Q: The target is the flagellar secretion chaperone FliS from Simiduia. What chemical problem does this site pose for an antibody?

A: It is a mostly helical surface where leucines and isoleucines lie among acidic and polar side chains. A binder has to cover the greasy parts without burying polar groups that have no partner. All structures and binding effects here are computed predictions rather than experimental findings.

Q: Here is the target sequence: MIGRSNINAYTKVKNETSVESADAHRLIELLYDGALERIAQAKGAQTQGRIDIRGAKISHAVNIVMGLRDALDPDQGKDIADNLDALYDYIQRLLLSAHRESSLEKLDEAAGLLTQLSATWKEISPTH

And here is the starting antibody Fv, numbered sequentially along each chain: VH: QVQLVQSGAEVKKPGASVKVSCKAFGYKFAAFGIHWVRQAPGQGLEWVGWIFPYAGLTNYAQKFQGRVTMTRDTSISTAYMELSRLRSDDTAVYYCARSDLYRRAFDIWGQGTMVTVSS VL: DIQMTQSPSSVSASVGDRVTIACRASESVGSYLNWYQQRPGKAPQLLIYAASTLQSGVPSRFSGSGSGTDFTLTINSLQPEDFATYYCQQGYAMRPTFGGGTKLEIK

In silico complex, binder last:
């Protein structure tokens, strides 16, 4: 119930596009899915010894997370938006460290955090 | 006034579970992380895990993975820690503490909840 | 996990003394290093965050310094209420860790 009102760090996107709020909600969902797909591909590349591919996929994931940061709406909960931004910053630092250190553990931690965020976002449906 | 108020002391037998509550007052509960830190008698501080109530996001210390569950109810501004399959070495004072992700420091602490595990 | 090592584990001092407590991280934590004071039977209280920033209401006789892996808490002109246990804690990682504590006792 109340979690949706307080969780909507992206509320401005949803409120400004009433019919398009489903499209805006879907866009954020696709960003989470895209970042997770890139991390999975980076793990696969690391297993195959393809350092160049791993780096490219990690760079793509970092850019997708930057898109999530850019979409934050501080007007709808500055404390929440600021703390989500800090979490996204941490995820980006994990991804960069994972590349530098060839760390599957850090890739898994980043994926775990994004998975939890994505699951929460998917629970907040415009049609519910 | 900003404060965290925890549930009362518990006495449990080995193998049981305990659920400690932490109710927040005077701030936007969903916007700040809640960490759980325990202290065995005469020992130092040991981090158990955290929850970010906004997203329900959790992270647990490795030694508690599989035995601890952290939840929240934002409607009553309350966080919970449940620890299962209790052992005598789980005897400790369990604290909840607030943090934000920018400072990454625990600025408000609950009073602590003594959990005693004995046969 | 990032291991935090405090030294000394205990120190005896007199009112008015200057005390220095060290904290070392097993890898860089930047400036995400915090200090807590715990009086007997009480919850910890935040003294310093971000290595050197005093929490609101903390007396100026407390100071913190350092970055990366090596950090110091200094208490100038000890007062009776300062006899407690002090903990450092890194907040760099999502899994924070504490030092082992330094018990400050009256001589």
């Amino acid at each position: 119930m109340i979690g949706r009102s307080n969780i909507n760090a992206y509320t401005k996107v949803k409120n400004e596009t009433s019919v398009e709020s489903a499209d805006a909600h879907r866009l954020i969902e696709l960003l989470y899915d895209g970042a997770l797909e890139r991390i999975a591909q980076a793990k696969g590349a690391q297993t195959q010894g393809r350092i160049d591919i791993r780096g490219a996929k990690i760079s793509h994931a970092v850019n997708i997370v930057m898109g999530l940061r850019d979409a934050l709406d501080p007007d709808q909960g500055k404390d929440i938006a600021d703390n989500l931004d800090a979490l996204y910053d941490y995820i980006q630092r994990l991804l960069l460290s994972a590349h530098r250190e060839s760390s599957l553990e850090k890739l898994d931690e980043a994926a775990g955090l994004l998975t939890q965020l994505s699951a929460t976002w998917k629970e907040i449906s415009p049609t519910h | 006034q900003v404060q965290l108020v925890q549930s009362g002391a518990e006495v449990k037998k080995p193998g049981a579970s305990v659920k400690v509550s932490c109710k927040a007052f005077g701030y936007k509960f969903a916007a700040f992380g809640i960490h759980w830190v325990r202290q065995a008698p005469g020992q130092g501080l040991e981090w158990v895990g955290w929850i970010f109530p906004y997203a329900g996001l959790t992270n647990y210390a490795q030694k508690f993975q599989g035995r601890v569950t952290m939840t929240r109810d934002t409607s009553i501004s309350t966080a919970y820690m449940e620890l299962s399959r209790l052992r005598s070495d789980d005897t400790a004072v369990y604290y909840c503490a607030r943090s934000d992700l920018y400072r990454r420091a625990f600025d408000i602490w609950g009073q602590g909840t003594m959990v005693t595990v004995s046969s | 996990d990032i291991q935090m090592t405090q030294s000394p584990s205990s120190v005896s001092a007199s009112v008015g003394d200057r005390v220095t407590i060290a904290c070392r991280a097993s890898e860089s934590v930047g400036s995400y290093l915090n200090w807590y004071q715990q009086r007997p039977g009480k919850a910890p209280q935040l003294l310093i965050y971000a290595a050197s920033t005093l929490q609101s209401g903390v007396p100026s006789r407390f100071s913190g310094s350092g970055s990366g892996t090596d950090f110091t808490l200094t208490i100038n002109s000890l007062q009776p209420e300062d006899f407690a246990t002090y903990y450092c804690q890194q907040g760099y990682a999502m899994r924070p860790t504490f030092g082992g504590g330094t018990k400050l006792e009256i001589k």

Does heavy F to I at position 52, with heavy L to D at position 57, make the binder stick better?

A: No, predicted binding is worse, so the starting design stays. In CDR-H2, heavy F52 rests against target N83, and heavy L57 against target L87, L113 and Q116. The candidate has no reliable pose. A carboxylate beside leucines is plausibly costly, but the two effects cannot be separated.

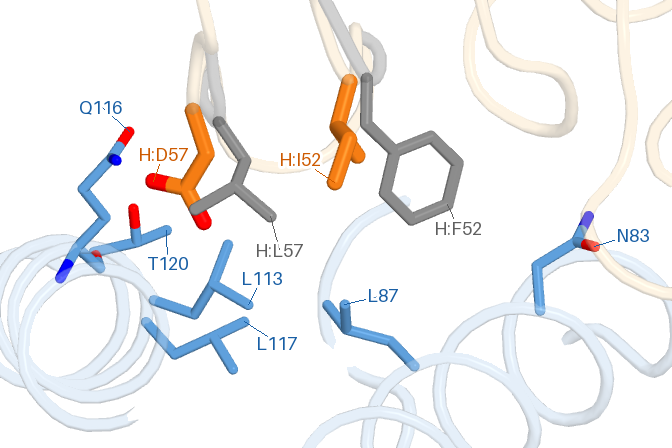
Heavy F to I at position 52 and L to D at position 57 are laid onto the earlier pose near target N83, L87 and L113, with old side chains gray, new ones orange and target residues blue. Throughout, dashed lines are the polar contacts of just the one model drawn; the text goes by what most predictions agree on, which may be fewer bonds.

Q: Should heavy Y to F at position 102 be avoided?

A: Yes, predicted binding drops sharply. Heavy Y102, in CDR-H3, lies against target D82 and A86 and hydrogen-bonds to the D82 backbone. Phenylalanine lacks the hydroxyl, so losing that bond is a likely cause, though the candidate cannot be placed with confidence.

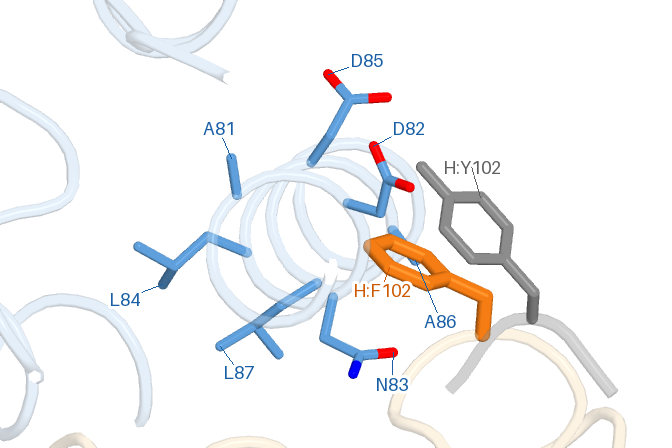
Heavy Y to F at position 102 is laid onto the earlier pose beside target D82, N83 and A86.

Q: Does heavy A to Y at position 55, with heavy R to K at position 104, bring stronger binding than the best design so far?

A: No, modelled binding weakens. The backbone of heavy A55, in CDR-H2, hydrogen-bonds to target T120, while heavy R104, in CDR-H3, grazes target A86 and Y90. Tyrosine may be too bulky here, but the new pose is uncertain and either substitution could be responsible.

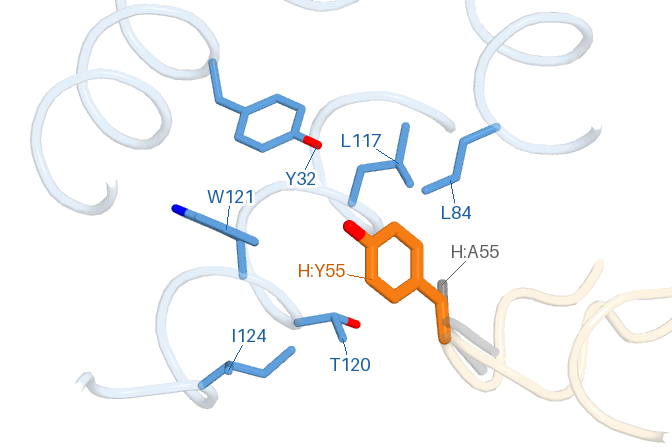
Heavy A to Y at position 55 is shown with target L117, T120 and W121.

Q: Is heavy G to N at position 56, with light M to L at position 94, likely to make the binder stickier?

A: Yes, it is predicted to be stickier, and both substitutions carry forward. In CDR-L3, light M94 packs against target Y90, whereas light L94 also reaches target L87 and L113. In CDR-H2, heavy G56 brushes target Q116, and heavy N56 brushes T120 as well. Elsewhere, heavy Y54 loses its packing with target N6, and heavy Y102 with target D82. The branched leucine seems to suit the hydrophobic patch, though its share of the gain is not isolated.

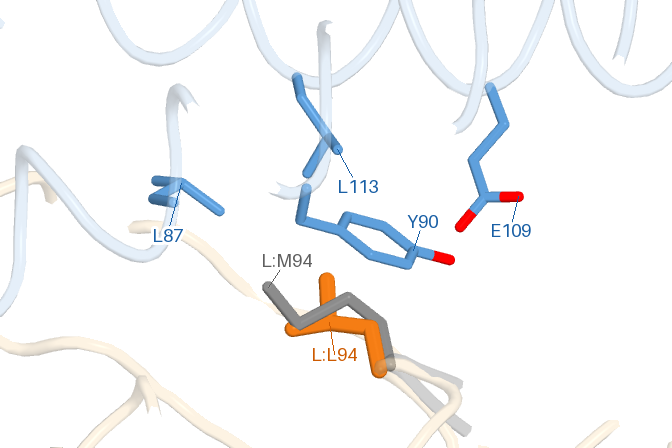
Light M to L at position 94 is shown with target L87, Y90 and L113.

Q: Does heavy F to G at position 52 weaken binding?

A: Yes, greatly, in the prediction. Heavy F52 now lies against target N83 and L84. Glycine removes the ring and loosens the backbone, which probably leaves a gap, although no dependable pose confirms this.

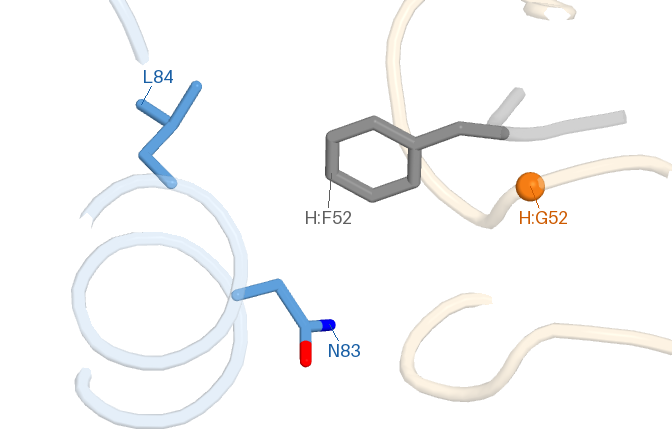
Heavy F to G at position 52 is shown with target N83 and L84.

Q: Does heavy R to W at position 104 leave binding intact?

A: No, it severely impairs computed binding. Heavy R104 sits near target R93, so removing its positive charge might seem helpful. Yet the tryptophan candidate has no trustworthy pose, and the contacts do not explain the loss.

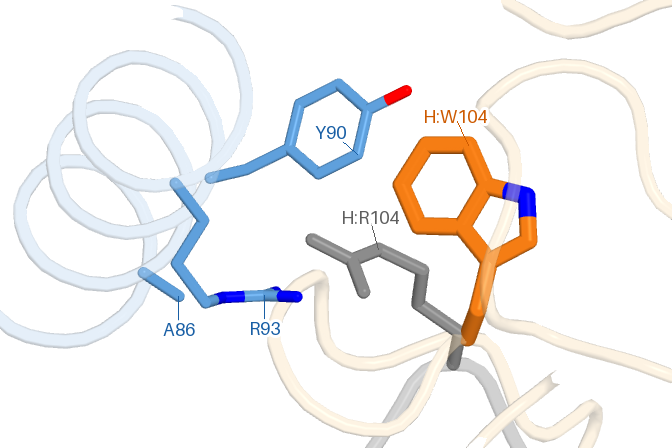
Heavy R to W at position 104 is shown with target A86, Y90 and R93.

Q: Does heavy K to L at position 28, with light L to V at position 94, make the binder stick better?

A: No, predicted binding is far worse, and the pose is unresolved. Heavy K28, in CDR-H1, only skims target D79, while light L94 covers target L87, Y90 and L113. Valine may be too short for that patch, or leucine may be a poor neighbour for the aspartate.

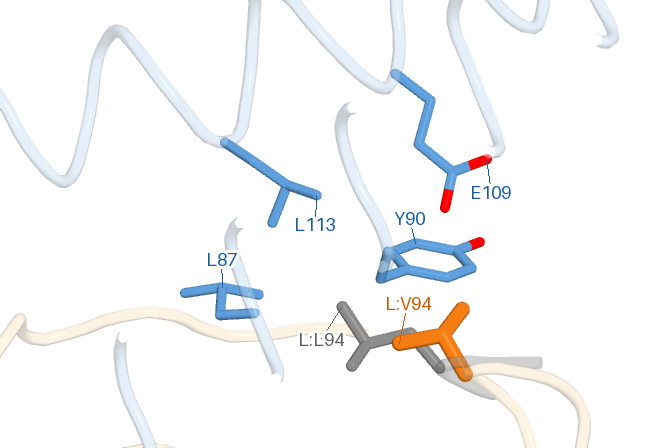
Light L to V at position 94 is shown with target L87, Y90 and L113.

Q: Should heavy D to T at position 100 be avoided?

A: Yes, modelled binding falls steeply. Heavy D100, in CDR-H3, makes only glancing contact with target N83, and the threonine candidate cannot be placed reliably. So little contact does not account for so large a loss.

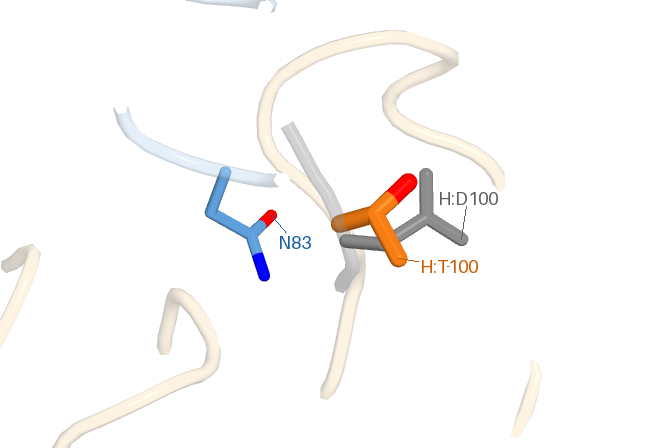
Heavy D to T at position 100 is shown with target N83.

Q: Does heavy D to N at position 100 give stronger binding than the best design so far?

A: No, predicted binding is much weaker, again without a settled pose. Asparagine keeps the shape of aspartate but lacks its charge. Both replacements suggest that the carboxylate matters, perhaps by holding the loop in shape.

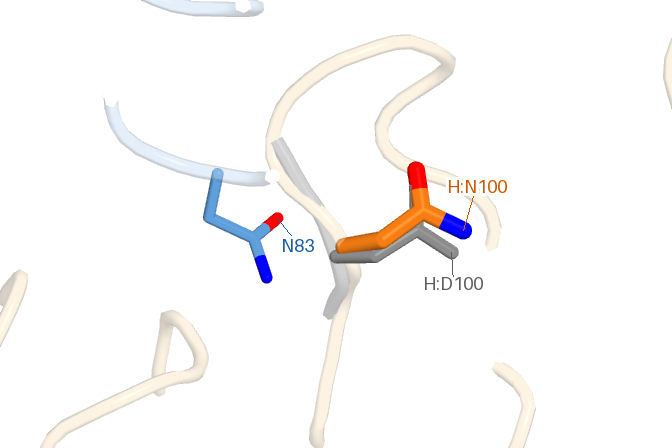
Heavy D to N at position 100 is shown with target N83.

Q: Is heavy F to T at position 32, with heavy A to S at position 55, likely to make the binder stickier?

A: No, it is expected to be far less sticky. Heavy F32, in CDR-H1, leans on target D79, and heavy A55 bonds through its backbone to target T120. The new contacts are uncertain. Losing the ring could hurt, as could placing a hydroxyl near target L117.

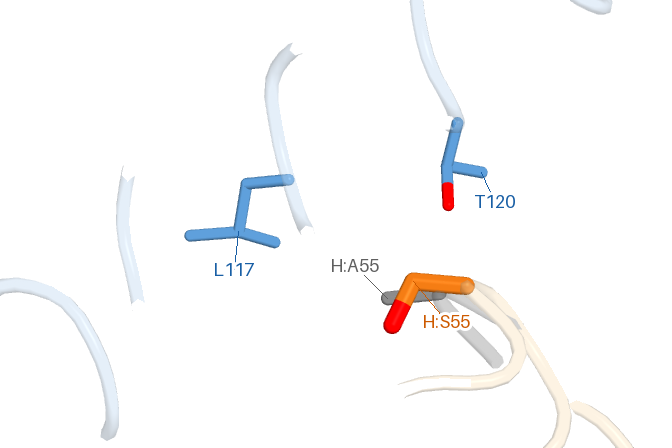
Heavy A to S at position 55 is laid onto the earlier pose beside target L117 and T120.

Q: Does heavy R to Y at position 104 weaken binding?

A: Yes, the computed loss is large, and no clear pose emerges. Like tryptophan, tyrosine removes the positive charge near target R93 and introduces a rigid ring. Aromatics may fit poorly here, or the arginine may support the antibody's own structure.

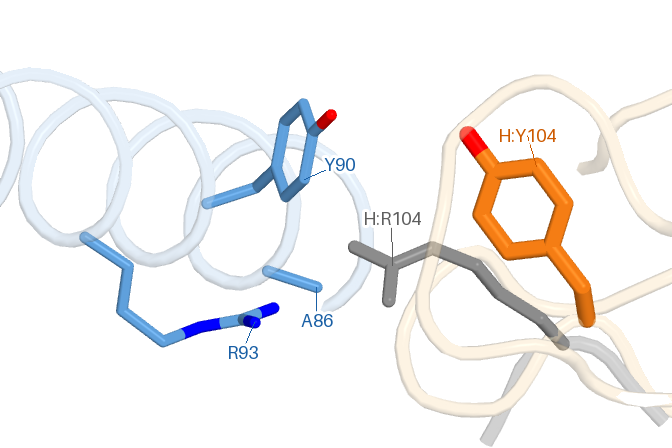
Heavy R to Y at position 104 is shown with target A86, Y90 and R93.

Q: Does heavy K to Y at position 28, with heavy A to L at position 55, leave binding intact?

A: No, predicted binding is badly impaired. Heavy K28 grazes target D79, and heavy A55 has its backbone bond to target T120. Both replacements add bulk, but without a reliable pose the contacts cannot show which is costly.

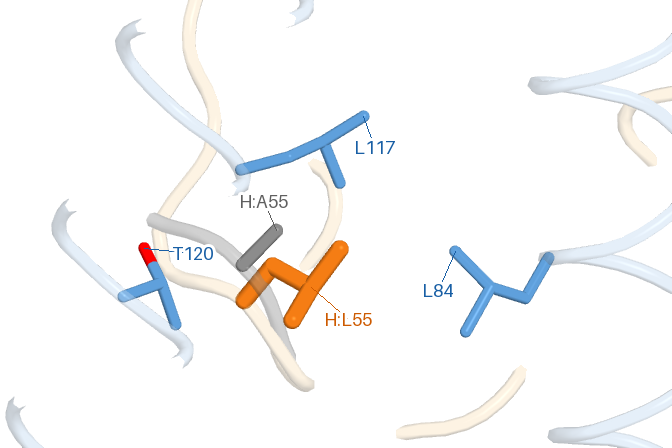
Heavy A to L at position 55 is shown with target L84, L117 and T120.

Q: Does heavy K to T at position 28, with heavy A to L at position 55, make the binder stick better?

A: Yes, predicted binding improves, and this becomes the best design so far. Heavy T28 grazes target D79 as the lysine does. Heavy L55 keeps the backbone bond to target T120 and adds packing against L117 and T120, plausibly burying more hydrophobic surface. Meanwhile, heavy F52 loses its packing with target L84, and light L94 with target L87.

This candidate differs from the previous one only at heavy position 28, so the predictions strongly prefer threonine to tyrosine there. Neither substitution is tested alone, so the gain belongs to the pair.

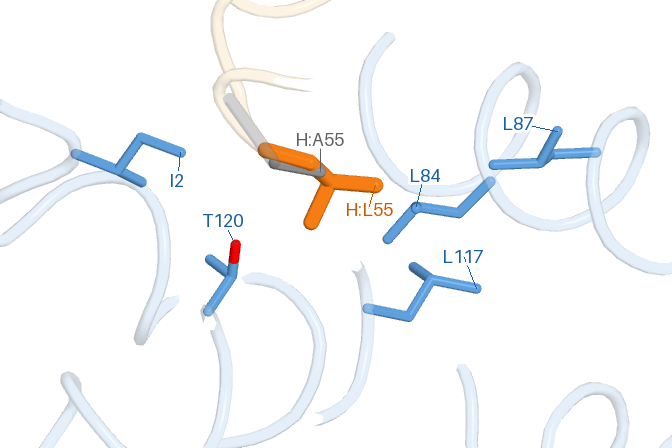
Heavy A to L at position 55 is shown with target L84, L87, L117 and T120.

Q: Should heavy L to Y at position 57 be avoided?

A: No, it greatly boosts predicted binding and carries forward. Heavy Y57 lies against target L113 and Q116, just as the leucine does, but its neighbours adjust. Heavy Y54 gains packing with target T120, and heavy L101 with target L87. The backbone bond of heavy L55 moves from target T120 to Q116, and heavy F52 loses its packing with target N83. A broad ring with a polar tip may suit this boundary between leucine and glutamine and help seat the loops.

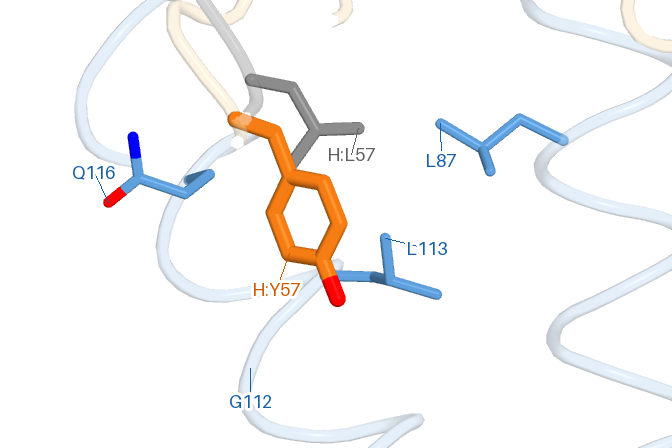
Heavy L to Y at position 57 is shown with target L87, G112, L113 and Q116.

Q: Does heavy N to Q at position 56, with light L to M at position 94, bring stronger binding than the best design so far?

A: No, modelled binding weakens a great deal. Heavy N56 brushes target Q116, whereas heavy Q56 makes no lasting contact. Light L94 packs against target Y90 and L113 and bonds through its backbone to Y90; methionine keeps only the Y90 packing. This fits a preference for leucine, although heavy position 56 again changes alongside it.

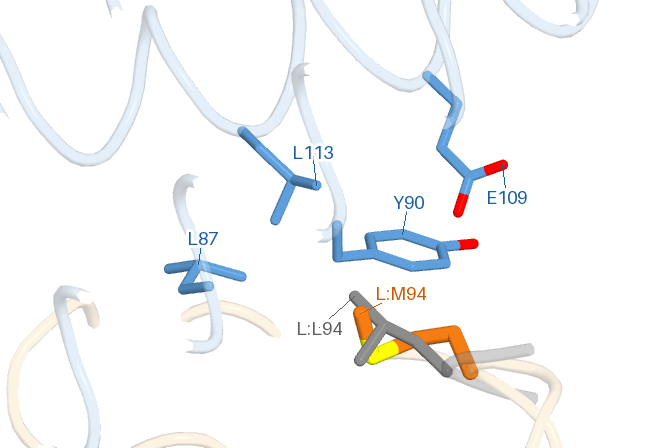
Light L to M at position 94 is shown with target L87, Y90 and L113.

Q: Is heavy Y to P at position 102 likely to make the binder stickier?

A: No, it is predicted to be much less sticky. Proline meets target D82, N83 and A86 as tyrosine does, and heavy R104 even gains packing with target Y90, so the contacts do not explain the drop. Proline may cover less surface or strain the loop.

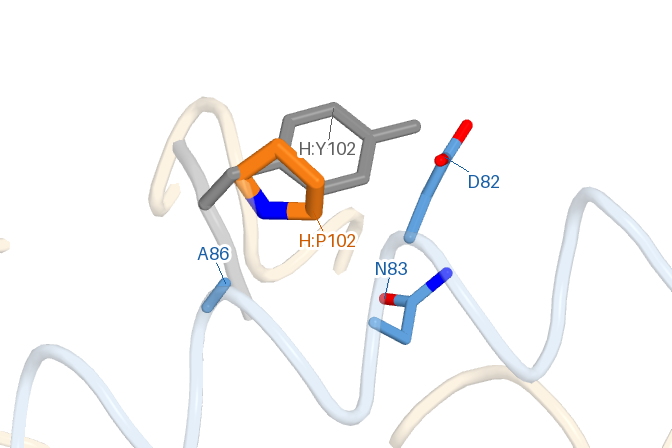
Heavy Y to P at position 102 is shown with target D82, N83 and A86.

Q: Does heavy F to H at position 32, with heavy Y to F at position 54, weaken binding?

A: Yes, computed binding is far weaker, and the pose is uncertain. Heavy F32 rests on target D79. Heavy Y54, in CDR-H2, hydrogen-bonds to the backbone of target I7 and nestles among I7, I80, L84 and T120. Phenylalanine cannot make that side-chain bond, and histidine is smaller and more polar than the ring it replaces, so either could contribute.

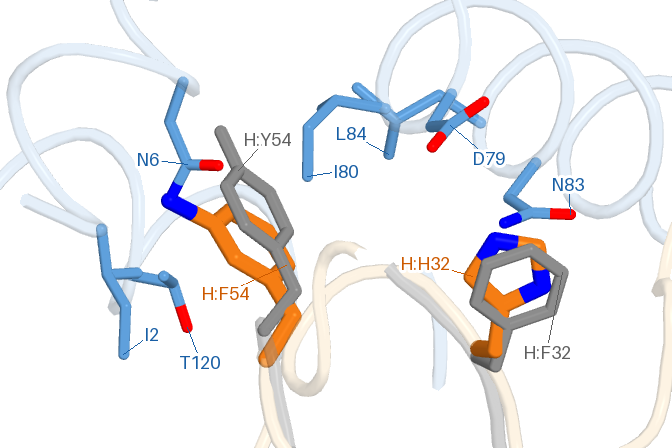
Heavy F to H at position 32 and Y to F at position 54 are shown with target D79, I80, L84 and T120.

Q: Which design is best overall?

A: The candidate carrying heavy T28, L55, N56 and Y57 with light L94. It is predicted to bind far better than the start, and its interface is modelled with confidence.

Its sequence is: VH: QVQLVQSGAEVKKPGASVKVSCKAFGYTFAAFGIHWVRQAPGQGLEWVGWIFPYLNYTNYAQKFQGRVTMTRDTSISTAYMELSRLRSDDTAVYYCARSDLYRRAFDIWGQGTMVTVSS VL: DIQMTQSPSSVSASVGDRVTIACRASESVGSYLNWYQQRPGKAPQLLIYAASTLQSGVPSRFSGSGSGTDFTLTINSLQPEDFATYYCQQGYALRPTFGGGTKLEIK

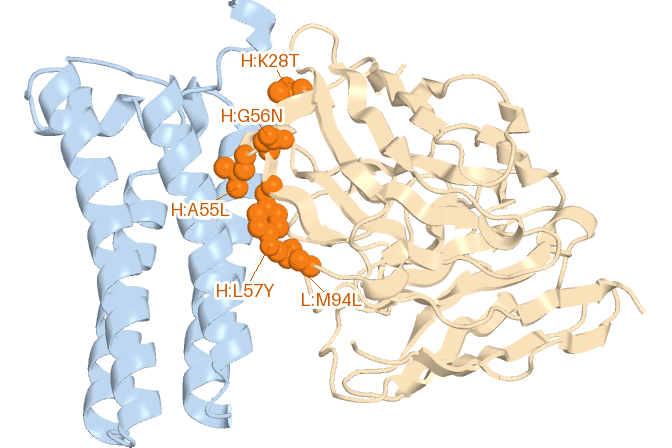
The final complex shows the target in pale blue and the binder in pale orange, with side chains that differ from the start as orange spheres.

Q: What does this target want from a binder?

A: The predictions favor leucines and aromatic rings over its hydrophobic patches, with backbone hydrogen bonds to the polar residues between them. Heavy L55 covers target L117 and T120 and bonds to Q116, while heavy Y57, the clearest single gain, covers target L113 and Q116. Light L94 spans target Y90 and L113. Heavy F52 lies over target L84 and L87, and heavy Y54 combines packing with a bond to the target I7 backbone. Heavy A31 and L101 offer backbone bonds to target N83, flanked by heavy F32 on target D79 and heavy Y102 on target D82 and A86.

The predictions also favor keeping heavy D100 and R104, despite their sparse contacts. In the heavy chain, they disfavor glycine at 52, threonine or asparagine at 100, phenylalanine or proline at 102, tryptophan or tyrosine at 104, and tyrosine in place of threonine at 28. Aspartate at heavy 57, phenylalanine at heavy 54, and valine or methionine at light 94 also look unfavorable, though that evidence comes only from paired substitutions.